Client: A tryptophan on a helix marks this site on a J domain-containing protein from Paraglaciecola.

The target sequence is: MQHLHLEKYLVDILSEHPQGLSEYQLIGILQQPPYEVFDKTALSETLTLFQCHFVLFHSLYQLRAQGLRAKQYDLQIFATNIKFLPYVSEGVGLAAVDKLQNYYLDWQNFAVTTEQDVETLLSQFWYAMTGGKKNLSIDDAVLSKITEAYKAFELPMDSKMSVVKSTYLHLQHRHHPDKGGDKKRSQQLEAQFQLIKDYLRQ

The starting nanobody (VHH) is: EVQLVESGGGLVQTGGSLRLSCTASGSISSLNAMGWYRQVPGTQYELVAGITSSGLKGYEDSVKGRFTISRDNAKNTLYLQMNSLKPEDTGMYYCAGGSLFQFPSSWGQGTQVTVSS

How do they meet?

Consultant: With each chain numbered sequentially, that residue is the target's Trp126. Its hydrophobic helix meets all three CDRs, the binder's variable loops, while CDR2 also reaches the target's Asp198 and pairs with a short strand. Every effect on binding described here comes from scoring a computed structure, with nothing measured experimentally.

Client: What happens with K57R, Y59F and F103A?

Consultant: This variant ranks far worse than the start, which remains the incumbent, our best so far. The binder's Lys57 and Tyr59 form backbone hydrogen bonds with target Asp139 and Ser137, and its Phe103, in CDR3, rests against target Phe125 and Met129. Alanine removes that ring, a plausible cost, but the variant cannot be placed reliably.

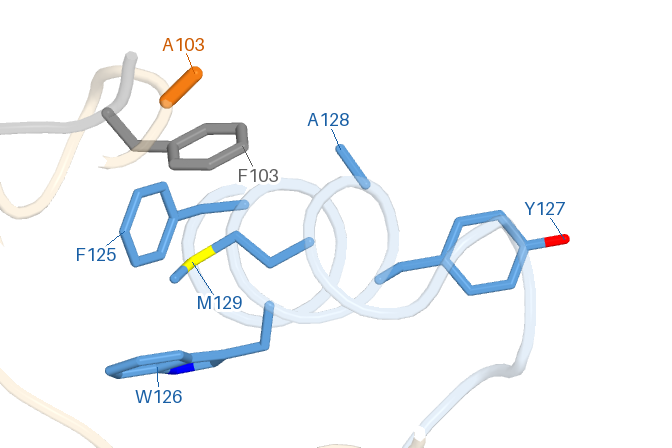
F103A is shown near target Phe125 and Met129, with the old side chain gray, the new one orange and target residues blue. These views use one predicted model apiece and draw its polar contacts as dashes; a bond that most other predictions lack is treated as absent in the text.

Client: And L56F with S105T?

Consultant: It scores far below the incumbent. Leu56 in CDR2 lies against target Ile138 and Asp198, whereas Ser105 in CDR3 has no lasting contact. A rigid ring may fit poorly in leucine's place, though the new arrangement is uncertain.

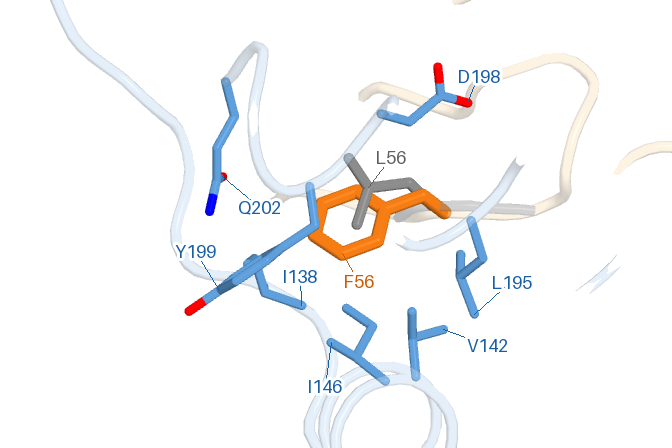
L56F is overlaid on the earlier pose, near target Ile138 and Asp198.

Client: What about I28T and N32S, in CDR1?

Consultant: They are predicted to destabilize the complex greatly. The binder's Asn32 touches target Phe125, and serine may be too short to reach it. Its Ile28 makes no steady contact but could support the loop. Without a dependable structure, both ideas are guesses.

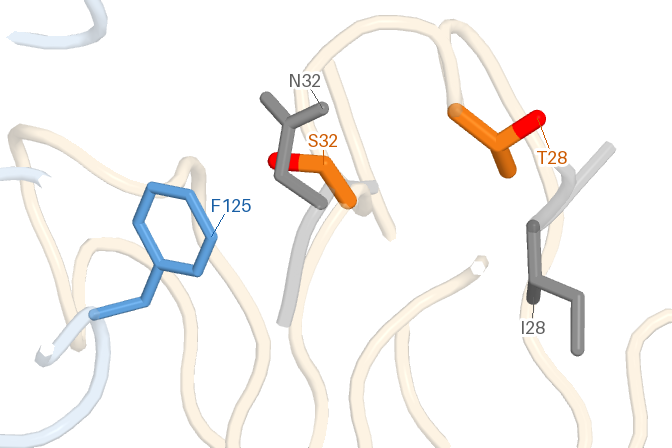
N32S and I28T are overlaid on the earlier pose, with target Phe125.

Client: How does L56Q with F101G fare?

Consultant: It underperforms badly in silico. Phe101 in CDR3 sits among target Leu49, Phe50, His53 and Leu122. Glycine deletes that ring, while glutamine makes binder position 56 polar. Two hydrophobic contacts may suffer at once, although no trustworthy pose confirms it.

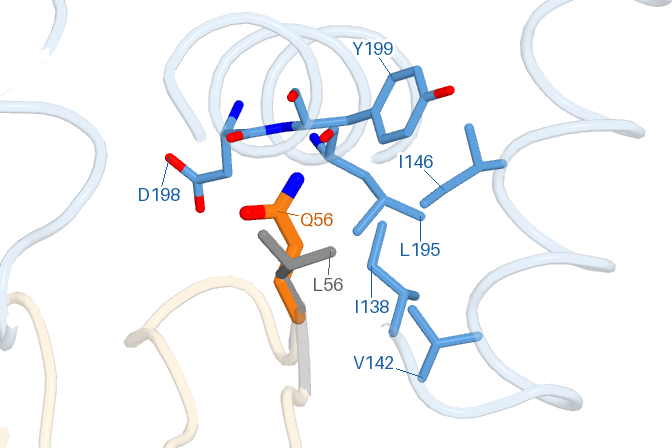
L56Q is overlaid on the earlier pose, beside target Ile138, Leu195 and Asp198.

Client: Suppose we take L56K, Y59F and P104K.

Consultant: That ranks far lower, and its placement is unclear. Lysine puts a charge where the binder's leucine meets target Ile138. Pro104 in CDR3 has no steady partner, but replacing it could loosen the loop.

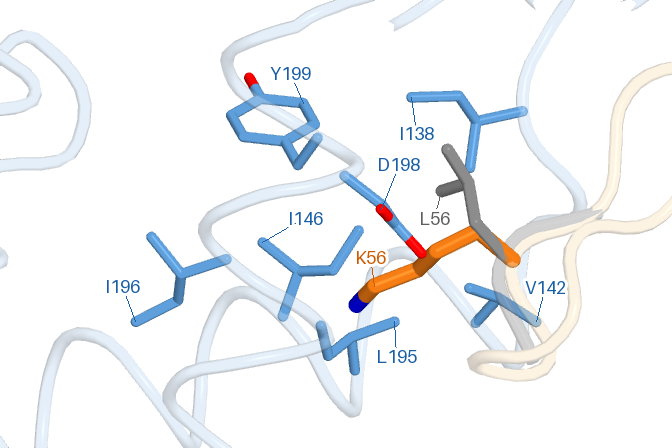
L56K is overlaid on the earlier pose, near target Ile138 and Tyr199.

Client: And Y59F with L100I?

Consultant: The pair scores below the incumbent. The binder loses the hydroxyl of Tyr59, a residue lying against target Asp139, and reshapes Leu100, which touches target Leu122. Phenylalanine could still make the backbone bond, and with the new geometry unresolved, the contacts do not explain the drop.

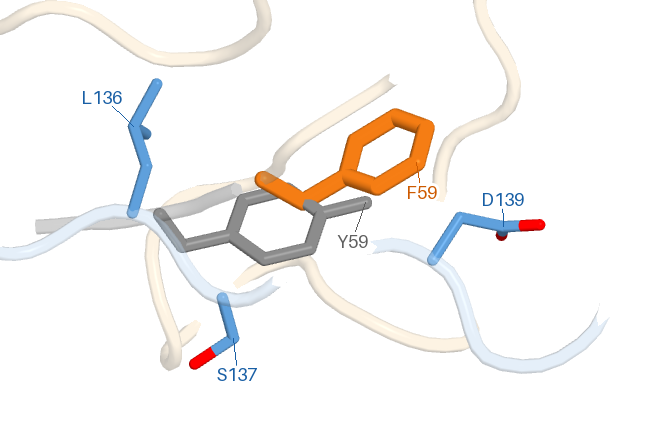
Y59F is shown with target Leu136, Ser137 and Asp139.

Client: What of L56F with F103Y?

Consultant: It ranks much worse. Tyrosine adds a polar hydroxyl to the binder ring facing target Phe125 and Met129, which may be unwelcome there. But no clear pose emerges, and L56F also appears in an earlier heavy loss.

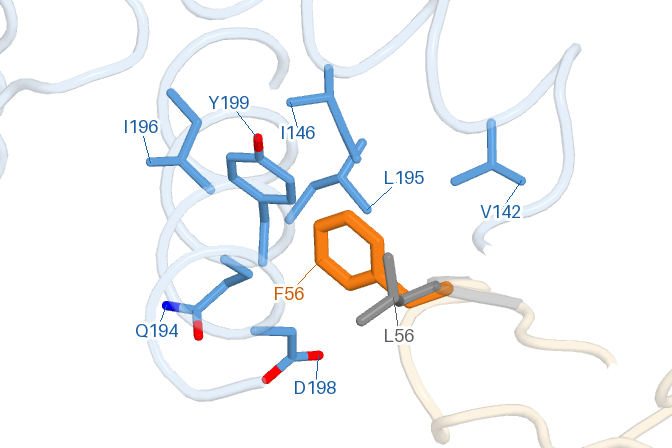
L56F is overlaid on the earlier pose, among target Val142, Leu195 and Tyr199.

Client: How about T52N, G55A and L56Y, all in CDR2?

Consultant: This variant underperforms in silico. The binder's Thr52 touches target Trp126 and hydrogen-bonds to Asp198, while its Gly55 only grazes target Val142 and Leu195. All three replacements add bulk and might crowd the loop, but their contacts cannot be assigned.

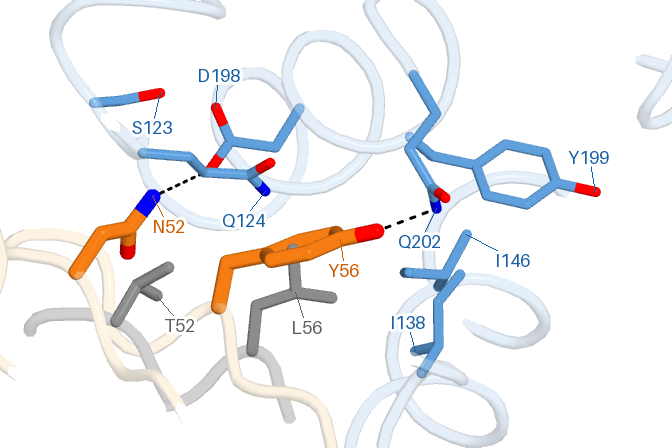
L56Y and T52N are shown with target Ile138, Asp198 and Tyr199.

Client: And S54T with F103L?

Consultant: These are predicted to destabilize the complex severely. The binder's Ser54 meets target Gln194 and hydrogen-bonds to Asp198. Threonine keeps a hydroxyl, while leucine removes the CDR3 ring. The pose is uncertain, but another loss involving binder Phe103 suggests its shape matters.

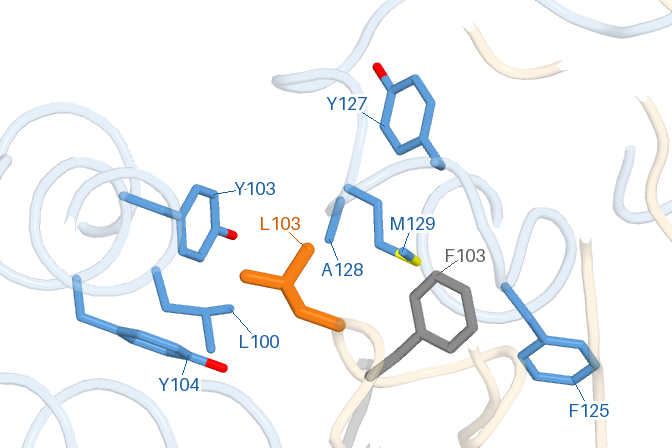
F103L is overlaid on the earlier pose, near target Phe125 and Met129.

Client: What do I51V, T52L and G55P do?

Consultant: They score far below the incumbent, with no settled binding geometry. The binder's Ile51 has no regular target contact, leucine cannot make Thr52's bond to target Asp198, and proline restricts a backbone that glycine leaves flexible. CDR2 may be distorted, but no single cause is isolated.

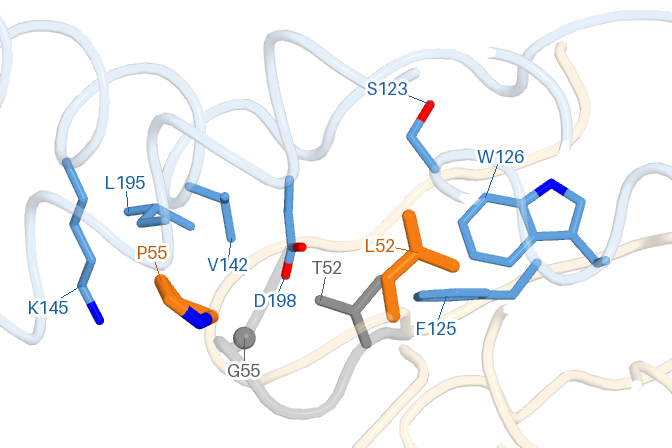
T52L and G55P are overlaid on the earlier pose, with target Trp126, Val142 and Asp198.

Client: Then G55R with F103V?

Consultant: It ranks far lower. Arginine adds a long, charged chain near target Val142, and valine probably covers target Phe125 and Met129 less well than phenylalanine. That inference rests on the old contacts, since the new ones are undetermined.

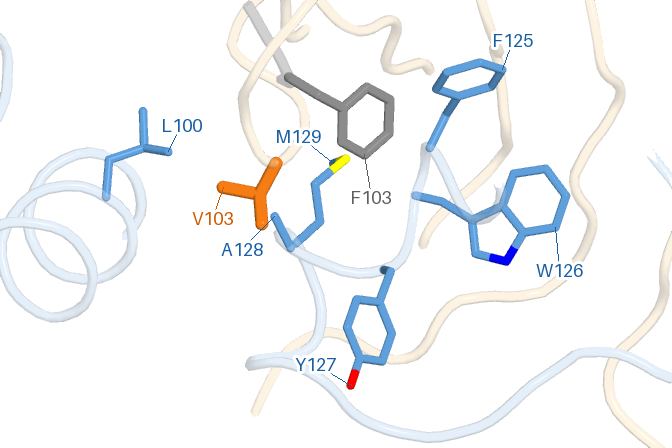
F103V is overlaid on the earlier pose, beside target Phe125, Ala128 and Met129.

Client: How do G55T, Y59S and F101H compare?

Consultant: The variant ranks worse. Serine removes the binder ring beside target Asp139, and histidine brings a more polar ring to the largely hydrophobic patch around target Leu49. Either could hurt, as could losing the glycine, and the model is too uncertain to choose.

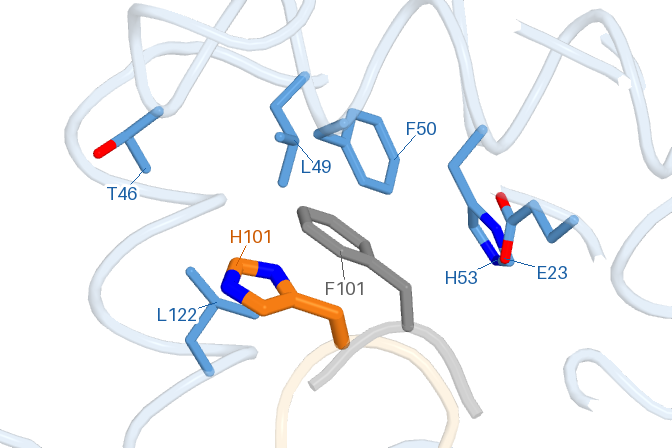
F101H is overlaid on the earlier pose, among target Leu49, Phe50, His53 and Leu122.

Client: And S54E with L100P?

Consultant: It underperforms the incumbent in silico. Glutamate replaces a hydrogen-bond donor to target Asp198 with a like charge, so repulsion is plausible. Proline changes the residue facing target Leu122, but without a reliable placement its share is unknown.

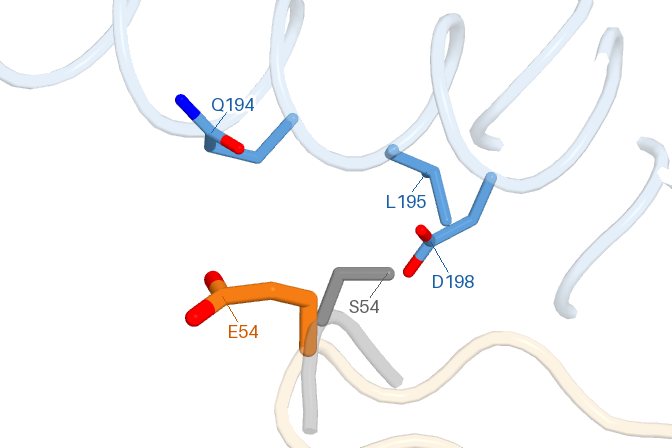
S54E is overlaid on the earlier pose, near target Gln194, Leu195 and Asp198.

Client: What about T52N with S54N?

Consultant: It scores about level, so the incumbent stays. Both asparagines hydrogen-bond to target Asp198, as the old residues do. Binder position 52 trades target Trp126 for Phe125, position 54 loses target Gln194, and framework Leu47 gains target Met129. Other donors thus seem tolerated here.

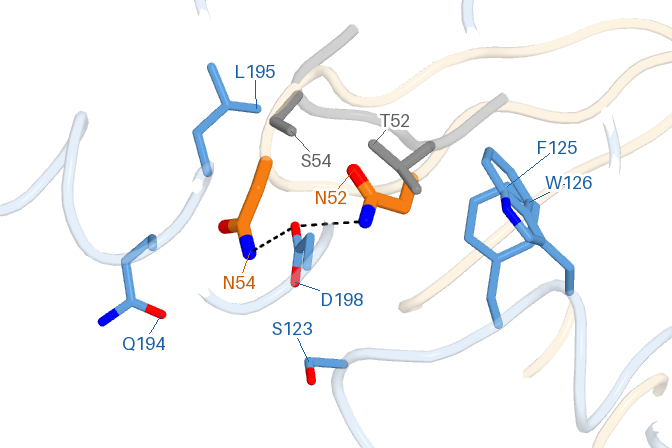
S54N and T52N are shown with target Phe125, Trp126 and Asp198.

Client: And N32Y with G55E?

Consultant: This pair is predicted to stabilize the complex and becomes the incumbent. Tyr32 in CDR1 keeps the contact with target Phe125 and is long enough to hydrogen-bond to Asp198 too. The binder's Glu55, like the glycine, only brushes target Val142 and Leu195, and its Leu47 gains target Met129. Tyrosine looks the likelier contributor, but the replacements are not separated.

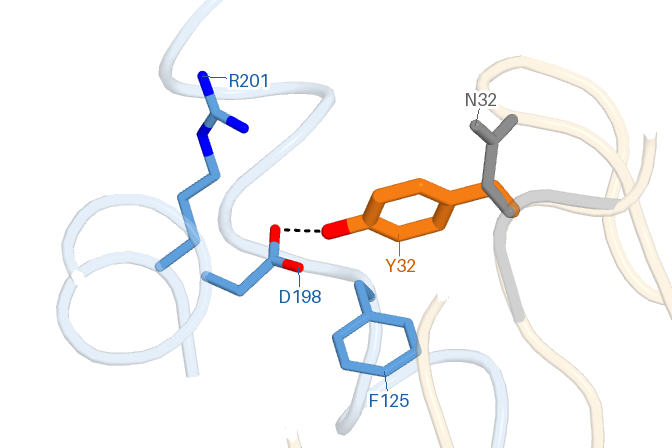
N32Y is shown with target Phe125, Asp198 and Arg201, the old binder overlaid on the new pose.

Client: On that background, what do T52L, S99G and L100P give?

Consultant: They outperform the incumbent in silico and are carried forward. The binder's Leu52 gives up threonine's hydrogen bond to target Asp198, but still touches it and Phe125 while adding Trp126. In CDR3, Pro100 keeps target Leu122 and loses Leu49, and position 99 shifts its glancing contact from target Ala79 to Phe125. Elsewhere, binder Lys57 gains contact with target Asp139, and binder Tyr37 loses its packing against target Met129.

Both T52L and L100P appear in earlier losing variants, so context seems to matter. Perhaps Tyr32's bond to the target aspartate frees position 52 to be hydrophobic, or perhaps G55P and S54E account for those losses.

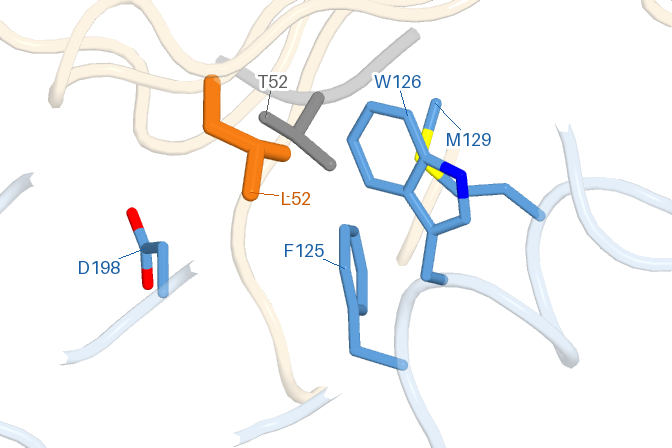
T52L is shown with target Phe125, Trp126, Met129 and Asp198.

Client: How about L52M with K57R?

Consultant: It ranks about the same, and neither is kept. Methionine touches the same target residues as leucine. Arginine retains the backbone bond to target Asp139 and the Val142 contact, but no longer rests against Asp139 and lies near the target's positively charged Lys145. Binder Tyr32 loses its bond to target Asp198, and binder Leu56 its contact with target Gln202. The contacts do not explain why this costs so little.

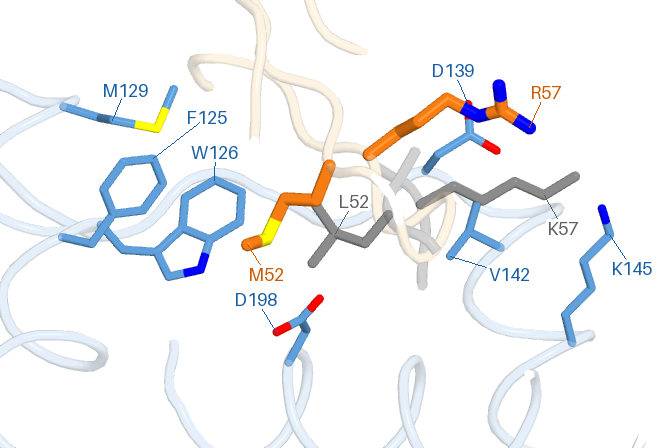
K57R and L52M are shown with target Trp126, Asp139 and Lys145.

Client: And G58I with Q102G?

Consultant: This variant scores above the incumbent and replaces it. Where glycine only skims the surface, Ile58 in CDR2 nestles against target Trp126, Ser137 and Ile138, plausibly filling space between helix and strand. Position 102 in CDR3 stays peripheral, near target Ala79. Framework Glu46 gains a salt bridge to target Lys133, binder Leu52 exchanges target Phe125 for Met129, and binder Leu56 exchanges target Leu195 and Gln202 for Tyr199. The credit belongs to the pair.

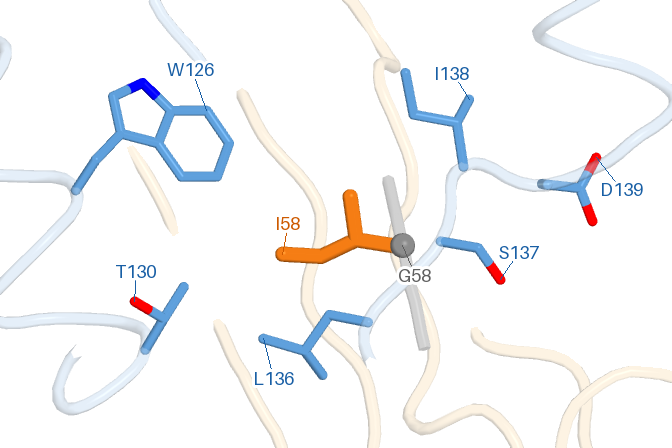
G58I is shown with target Trp126, Ser137 and Ile138.

Client: Which design is best overall?

Consultant: That one, carrying N32Y, T52L, G55E, G58I, S99G, L100P and Q102G. It ranks far higher than the start, and its interface is predicted with moderate confidence.

Its sequence is: EVQLVESGGGLVQTGGSLRLSCTASGSISSLYAMGWYRQVPGTQYELVAGILSSELKIYEDSVKGRFTISRDNAKNTLYLQMNSLKPEDTGMYYCAGGGPFGFPSSWGQGTQVTVSS

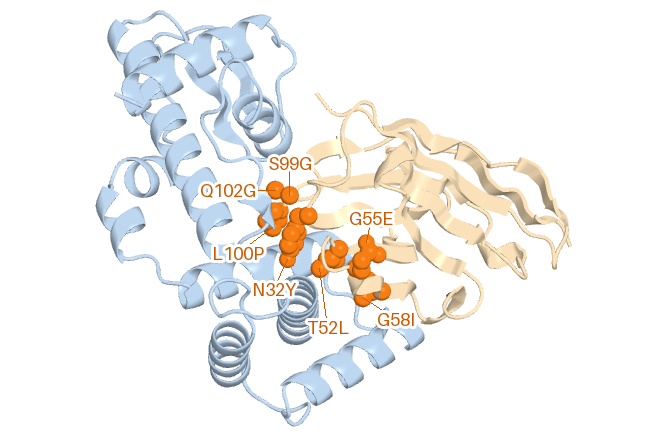
The whole final complex is shown with the target pale blue, the binder pale orange and side chains that differ from the start as orange spheres.

Client: So what does this target want from a binder?

Consultant: The predictions favor hydrophobic cover for the helix bearing its Phe125, Trp126 and Met129. The binder supplies this with phenylalanine at 103, leucine or methionine at 52 and isoleucine at 58, while its Pro100 and Phe101 cover the neighboring patch around target Leu49.

They also favor hydrogen-bond donors around target Asp198, namely tyrosine at binder position 32 and a small neutral donor such as serine at 54, with leucine alongside at 56. Binder residues 57, 59 and 61 pair through their backbones with target Asp139, Ser137 and Asn135, and framework Glu46 and Lys64 form salt bridges with target Lys133 and Asp140.

They disfavor replacing the binder's Leu56, Tyr59, Phe101 or Phe103, since every variant that does so ranks lower, and they suggest avoiding an acid at 54 or proline at 55. Because the replacements always come in groups, each of these preferences remains an inference.